An arginine on a helix of the Cro protein from Ruthgordonvirinae lay at the centre of the site studied here, within reach of both chains of an antibody Fv. All structures and binding outcomes described below came from prediction, and none from measurement.

Target sequence: MQHGKPAILRVNQDAVRQGMKRKRIPNFDVLAERLSVSRATIYRTVTGSDTPNPAVLAGLHLWLGIPWTRLLVAEDPNVDTASERLAS

Starting Fv: VH: DVQLQESGPSLVKPSQTLSLTCSVTGDSFSSNSWSWIRKFPGNRLEYMGYVYGRDKSVYNPSLKSRISITRDTSKNQYYLDLNSVTTEDTATYYCANDFPGYWGQGTLVTVSA VL: DIVLTQSPATLSVTPGNSVSLSCRASQSGDYVIHWYQQKSHESPRLLIKAETVRASGIPSRFSGSGSGTDFTLSINSVETEDFGMYFCQQMGDKTDTFGGGTKLEIK

Computed backbone of the complex, before any changes:
């Protein structure tokens, strides 16, 4: 039985930047304040170092107005990234 | 891209106030948390503090009684004031931001009688 | 406060070989670890953010790992432009702190 690695959930950083710009949130310190989380939690969620924090995701959706379909990106860890770049 | 440039005196006498300016150019969205960091002789780095939002600041506790970081958004500048300096405050001073992590070129400040 | 201890203080390497630089935090906590490179007469340059994520424009020979209190910067096949100082930084909801640095020099 052969199974690849499970999909990875990532945050669309560009969507976060655009939402911050629309809401005049100049940096992650202010964003963390608006979302009532730590700035370390913001960095981990947005930069993709950890599985996205659900509270951050909810806050980005609810309070920055980012639609789920723009906020969330599914990454397939089993796909050759060189092939993906060429296919785009 | 954001560019940062430190300016101010290179020599300050003990007991005086060290005052530096960071001038920021580039995208206004990149005007993030604005930090001052210093590098002592011997390559030790010390985070001095930062300013964010409209008027919120966080300072290194060891400097809390003598440091002030402020900003003037109309000039795209922010400032470091360090009171009551001693020769132990001799260092290269950098301004920086946390996202995407740009630093200025640094300015050496010597505290000497 | 979080104290970051970097080791070794100096690391001599022949170009082409791989190295690992250590950063140990005095305690775990709600912070991230960033890695910076500083070459002679230059400002620090962000290499790795939040332990593992390469900053924009950083070559793939640089990678970061670690969790809890033990963090590592790895440089696979060191190139001559890589020599210089390397610093780790913790970033949390209080003031940040830096490690003492590791000097990477030619063997």
């Amino acid at each position: 039985m052969q199974h690849g690695k499970p999909a990875i959930l990532r945050v669309n950083q560009d969507a976060v930047r655009q939402g911050m710009k629309r809401k005049r949130i100049p940096n992650f310190d202010v964003l963390a304040e608006r979302l009532s989380v730590s700035r370390a939690t913001i960095y981990r969620t947005v930069t993709g170092s950890d599985t996205p924090n659900p509270a951050v995701l909810a806050g980005l959706h609810l309070w920055l107005g980012i639609p789920w379909t723009r906020l969330l990106v599914a990454e397939d860890p089993n796909v050759d990234t060189a092939s993906e770049r060429l296919a785009s | 891209d954001v560019q940062l440039q430190e300016s101010g005196p290179s020599l300050v006498k003990p007991s005086q106030t060290l005052s530096l300016t960071c001038s920021v150019t580039g995208d206004s969205f990149s005007s993030n948390s604005w930090s001052w960091i210093r590098k002592f002789p011997g390559n030790r780095l010390e985070y001095m503090g930062y300013v964010y939002g409209r008027d919120k600041s966080v300072y290194n506790p060891s400097l809390k009684s003598r440091i002030s970081i402020t900003r003037d958004t109309s000039k795209n500048q922010y400032y470091l004031d360090l009171n009551s300096v001693t020769t132990e405050d001799t260092a290269t001073y950098y301004c920086a931001n946390d996202f995407p992590g740009y630093w200025g070129q640094g300015t050496l400040v010597t505290v000497s009688a | 406060d979080i104290v970051l201890t970097q080791s070794p203080a100096t690391l001599s390497v022949t170009p082409g070989n791989s190295v690992s630089l250590s950063c140990r935090a005095s305690q775990s906590g709600d912070y991230v670890i960033h890695w910076y490179q500083q070459k002679s007469h230059e400002s620090p340059r962000l290499l790795i953010k939040a332990e593992t994520v390469r900053a924009s424009g950083i070559p793939s020979r640089f990678s970061g790992s670690g969790s809890g209190t033990d963090f590592t910067l790895s440089i696979n096949s060191v190139e001559t432009e890589d020599f210089g100082m390397y610093f780790c930084q913790q970033m949390g909801d209080k003031t940040d702190t830096f490690g003492g640095g590791t000097k990477l020099e030619i063997k």

Numbering runs sequentially along each chain. Antibody residues are marked HC (heavy chain) or LC (light chain), and unmarked residues belong to the target.

The arginine, R39, initially formed salt bridges with HC D98 and LC D96, hydrogen-bonded to HC Y50 and the backbone of LC G92, and lay against LC M91. Around it, the heavy chain met D29, E33 and a helix bearing R17, M20 and K21, while the light chain met S38, Y43 and R44. Each trial was made from, and compared with, the best design up to that point, called the working design.

In the first trial, HC Y50F and HC V58K together improved the modelled interface. In CDR-H2, the tyrosine had packed against and hydrogen-bonded to both D29 and R39, whereas phenylalanine, lacking the hydroxyl, only packed against D29. Neither residue at HC 58 made a steady contact, so the contacts did not explain the gain. Both swaps were carried forward.

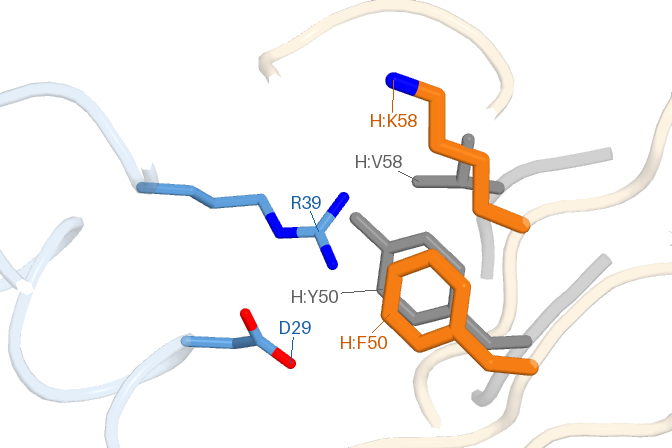
HC Y50F and HC V58K near D29 and R39, with old side chains gray, new ones orange and target residues blue. These views use one predicted model apiece and draw its polar contacts as dashes; the text follows the consensus of the predictions, so the two can differ.

Pairing LC D30F with LC R54V was predicted to impair binding severely. The CDR-L1 aspartate had hydrogen-bonded to S38, which a phenylalanine side chain cannot do, while the CDR-L2 arginine had no steady partner on the target. The variant could not be placed reliably, leaving the role of each swap uncertain.

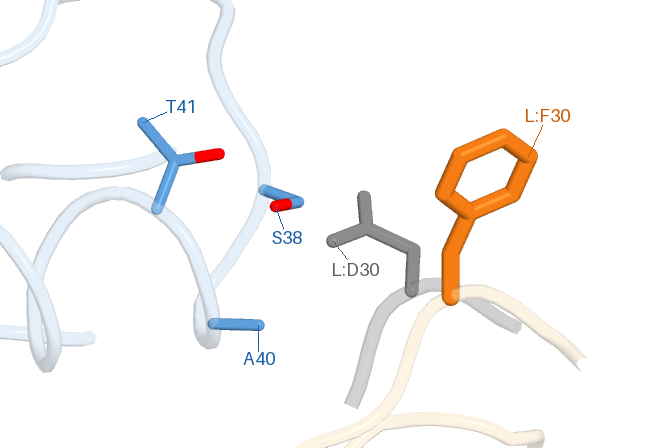
LC D30F near S38, A40 and T41, with the variant laid onto the earlier design's pose.

LC M91I, in CDR-L3, underperformed in silico. Methionine had rested on both R39 and Y43, but isoleucine reached only Y43. New packing of HC F99 on R17 and LC V32 on Y43 did not compensate. A long, flexible side chain probably spanned the two target residues better than a shorter, branched one.

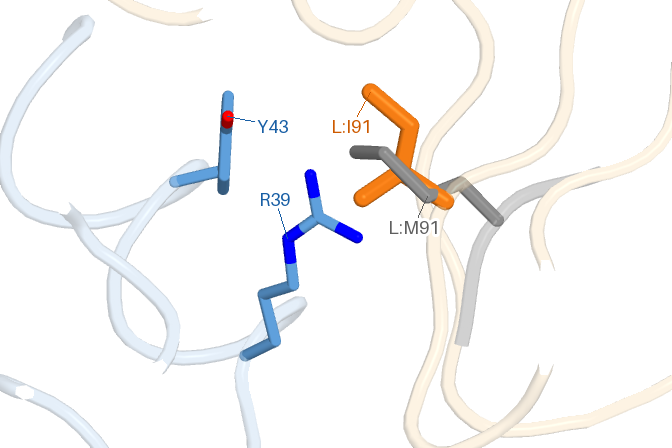
LC M91I beside R39 and Y43.

With HC K56R, the modelled interface deteriorated. The CDR-H2 lysine only grazed E33 in the working design, and arginine formed a salt bridge with it. The contacts thus gave no reason for the decline, although they showed that an added charge pair need not improve a design.

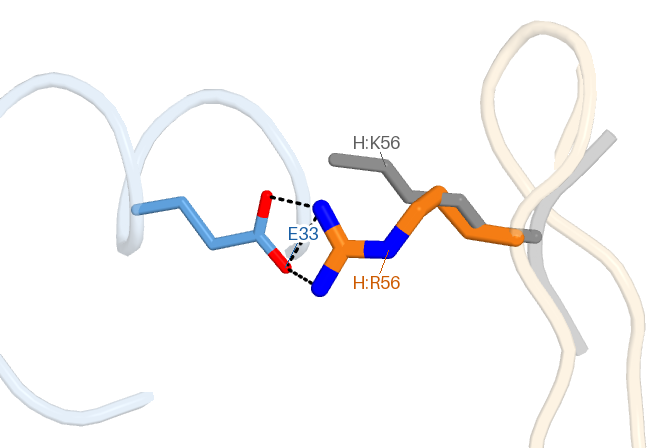
HC K56R beside E33.

The combination of HC S33D and HC Y52F underperformed by a wide margin in silico and gave no dependable pose. The CDR-H1 serine had brushed N27, and the CDR-H2 tyrosine had packed on V30 and hydrogen-bonded to E33. Placing an acid near D29 or removing the hydroxyl that could bond to E33 might each have contributed.

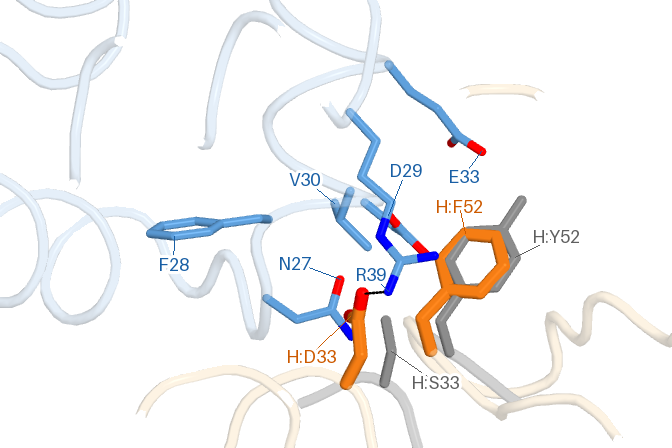
HC S33D and HC Y52F among N27, F28, D29, V30, E33 and R39.

HC N32V with HC Y52K left predicted binding essentially unchanged. Valine in CDR-H1 touched R17 and P26 only lightly, much as asparagine had touched P26. Lysine exchanged the tyrosine's contacts for salt bridges with D29 and E33, a natural match for this acidic patch. HC F29 gained packing on R17, and HC S33 gained packing and a backbone-to-backbone hydrogen bond with P26. These gains and losses may have cancelled, and the pair was not kept.

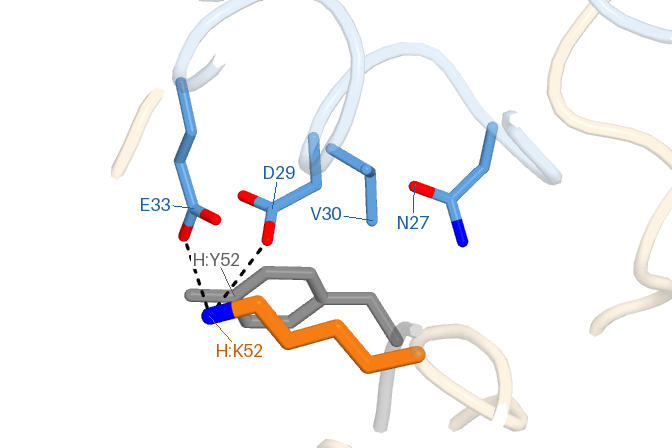
HC Y52K near N27, D29, V30 and E33.

The next trial joined HC S30T and HC N32G, both in CDR-H1, and outperformed the working design in silico. HC 30 made no steady contact before or after, and the glycine merely skimmed N27. The gains lay elsewhere: HC F29 packed on R17, HC F99 packed on T47, and HC Y52 made a backbone hydrogen bond with N27. Glycine may have let the loop settle more closely, though its effect was not isolated. Both swaps were retained.

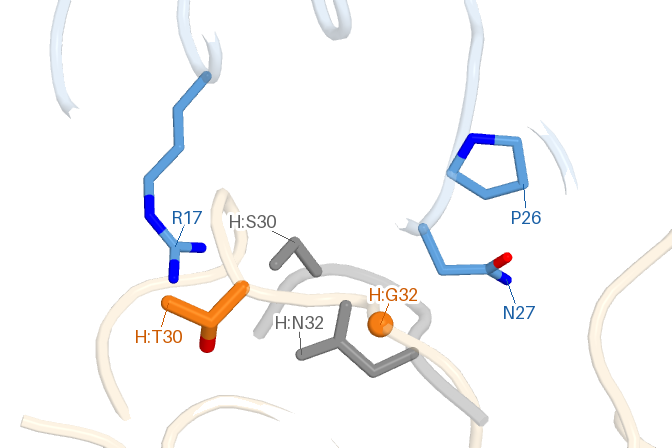
HC S30T and HC N32G near R17, P26 and N27.

The reversion HC F50Y was predicted to weaken binding greatly. Tyrosine kept the packing that phenylalanine now made on D29 and R39 and added a hydrogen bond to R39, while HC G32 gained a backbone bond with N27. However, HC F29 lost its packing on R17, and HC Y52 its bond with N27. The longer side chain perhaps unsettled the neighbouring loops.

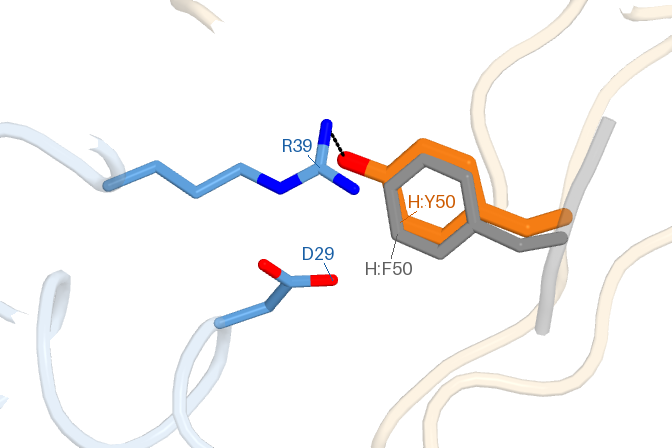
HC F50Y beside D29 and R39.

When LC D30N was combined with LC M91I, the modelled interface deteriorated sharply. The original residues had hydrogen-bonded to S38 and packed on R39 and Y43, respectively. The swaps removed a charge and shortened a packing side chain, but no trustworthy pose emerged to show the consequences.

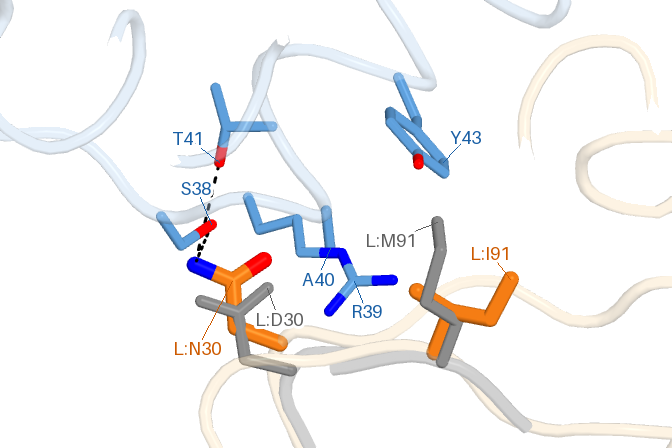
LC D30N and LC M91I near S38, R39, A40, T41 and Y43.

HC F50H was predicted to improve binding. Phenylalanine's packing on D29 and R39 gave way to a hydrogen bond from histidine to D29, and HC Y52 lost packing on E33. A compact polar ring plausibly suited this charged spot, offering the carboxylate a partner without the length of tyrosine. Histidine entered the working design.

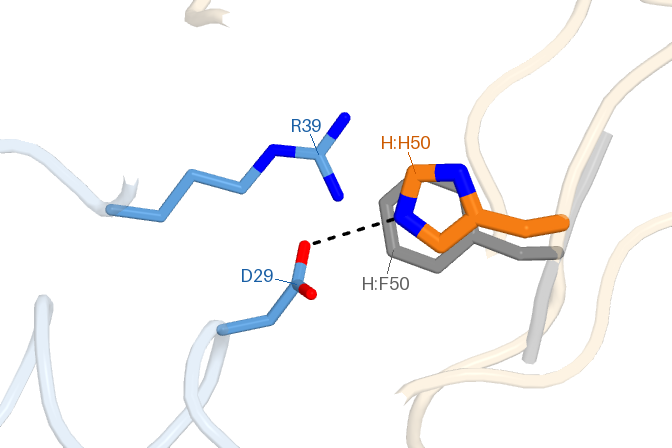
HC F50H beside D29 and R39.

On this background, LC D30N with LC M91I underperformed in silico. Asparagine preserved the hydrogen bond to S38, but isoleucine made only glancing contact with R39, A40 and Y43. Although HC H50 gained a hydrogen bond to R39, the backbone of LC G92 lost its own. The looser fit of CDR-L3 was consistent with the result for LC M91I alone.

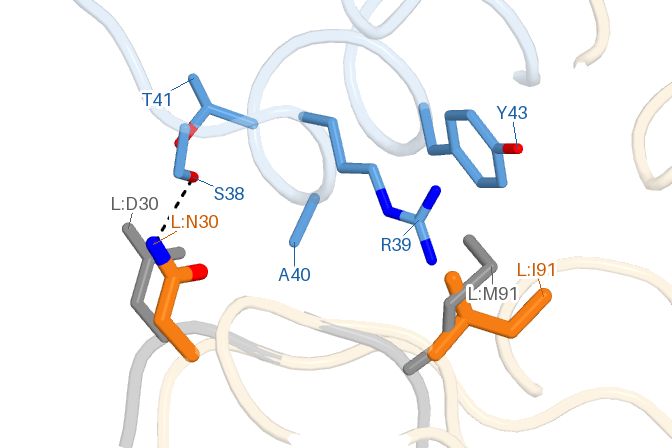
LC D30N and LC M91I with S38, R39, A40, T41 and Y43.

HC P100D together with LC D30N was predicted to impair binding. The CDR-H3 proline had made no steady contact, whereas aspartate formed a salt bridge with R17. Asparagine still bonded to S38, and new packing appeared for HC F99 on Q13 and LC V53 on T47. These contacts did not account for the decline, which might have reflected the loss of proline's rigidity or of the LC charge.

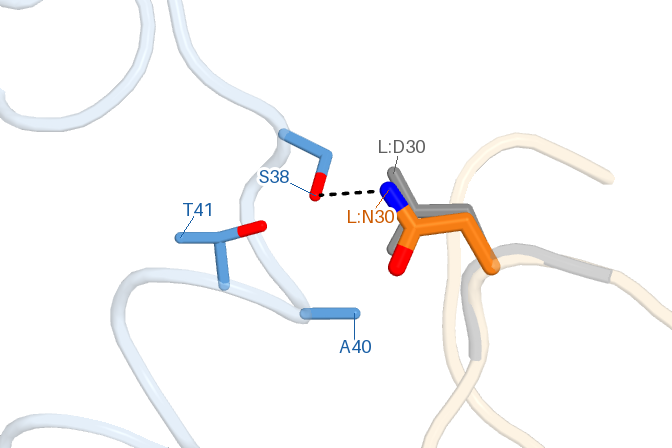
LC D30N near S38, A40 and T41.

The modelled interface deteriorated under HC H50Y plus LC M91I. Tyrosine kept the bond to D29 and packed on N27, while isoleucine held Y43 but not R39. The pose shifted, bringing HC S33 into a hydrogen bond with N27 and HC Y52 against P26 and V30. In exchange, HC F29 left R17, and HC S31 lost its packing and backbone bond with F28. Either swap could have been responsible, since tyrosine and isoleucine had each fared poorly alone.

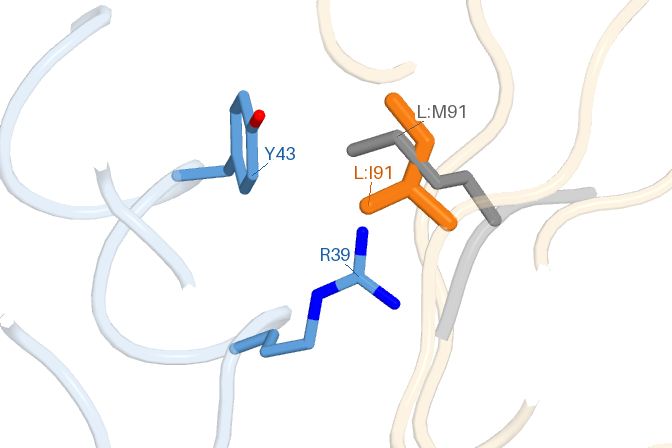
LC M91I next to R39 and Y43.

A variant carrying HC G32D and LC D96S underperformed heavily in silico. Aspartate, like glycine, had only faint contact with P26 and N27, while serine in CDR-L3 gave up the salt bridge with R39 and found no steady partner. HC F29 also lost R17, and HC S31 lost F28. Both the weaker charge pairing and a disturbed CDR-H1 were plausible causes.

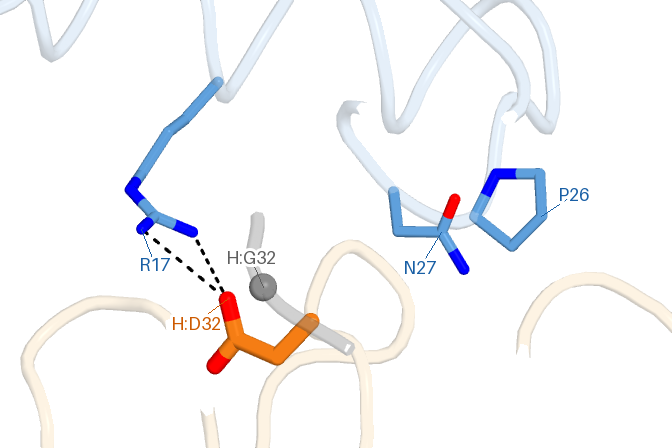
HC G32D near R17, P26 and N27.

For HC D98N with LC G92L, predicted binding fell steeply, and the pose was unresolved. The CDR-H3 aspartate had bridged to R39 while lying close to the like-charged D29, and the glycine backbone had bonded to R39. Any relief of repulsion may have been outweighed by losing the salt bridge or by crowding from leucine.

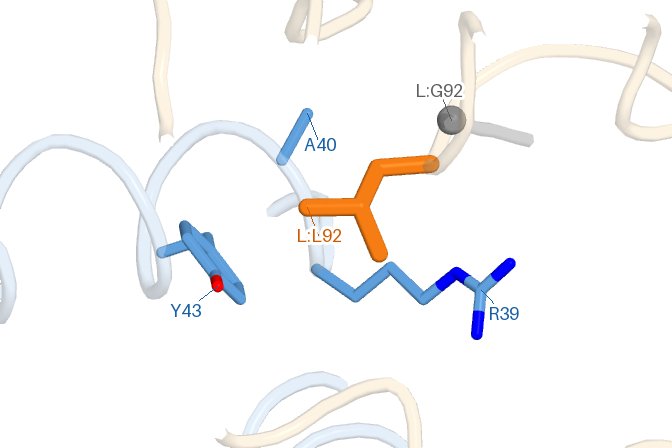
LC G92L near R39, A40 and Y43, with the variant laid onto the earlier design's pose.

LC T52Y and LC G92P were jointly predicted to impair binding drastically, with no reliable placement on the target. The CDR-L2 threonine had only just reached S49. Tyrosine added bulk there, while proline restricted the backbone that had bonded to R39, and the two effects could not be separated.

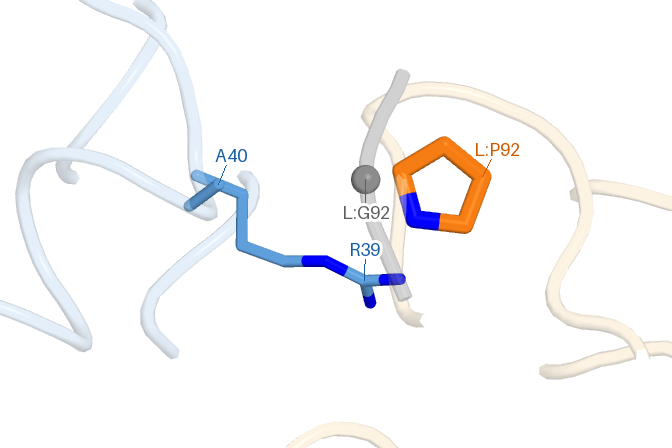
LC G92P near R39 and A40.

The best design overall was the one produced by HC F50H. It differed from the start by HC S30T, N32G, Y50H and V58K, with the light chain unchanged. It far outperformed the start in silico, although its modelled interface was only moderately confident.

Final Fv: VH: DVQLQESGPSLVKPSQTLSLTCSVTGDSFTSGSWSWIRKFPGNRLEYMGHVYGRDKSKYNPSLKSRISITRDTSKNQYYLDLNSVTTEDTATYYCANDFPGYWGQGTLVTVSA VL: DIVLTQSPATLSVTPGNSVSLSCRASQSGDYVIHWYQQKSHESPRLLIKAETVRASGIPSRFSGSGSGTDFTLSINSVETEDFGMYFCQQMGDKTDTFGGGTKLEIK

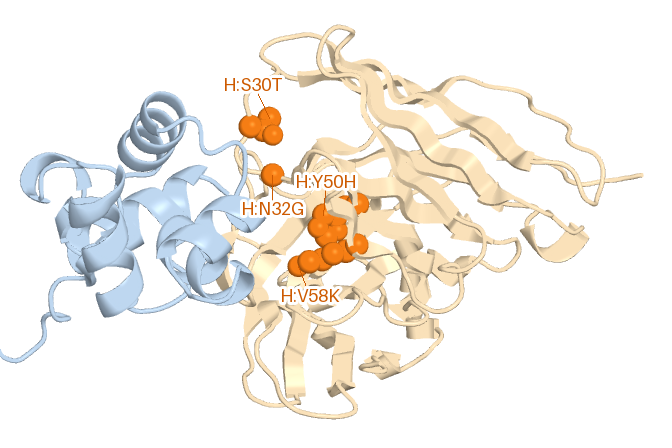
The whole final complex, with the target pale blue, the binder pale orange and side chains that differ from the start as orange spheres.

The predictions favored surrounding R39 with acids at HC 98 and LC 96, glycine at LC 92 and a flexible methionine at LC 91 that also reached Y43. Of these, only the methionine was tested alone. Facing D29 and E33, they favored polar and basic partners: histidine over phenylalanine over tyrosine at HC 50, lysine over arginine at HC 56, and a supporting set of HC S33, HC Y52 and HC K58, the last bridging to D29 in the final model.

The favored design also laid aromatic side chains on the target, with HC F29 against R17, M20 and K21 and HC F99 against F28 and Y43. It held R17 with HC D27, R44 with LC E51 and S38 with LC D30, and kept a glycine at HC 32 beside the backbone bond from HC S31 to F28. The predictions disfavored tyrosine at HC 50, isoleucine at LC 91, and paired swaps that removed an acid from R39 or replaced LC G92 or LC D30. A new salt bridge or hydrogen bond was not, by itself, a reliable sign of better predicted binding.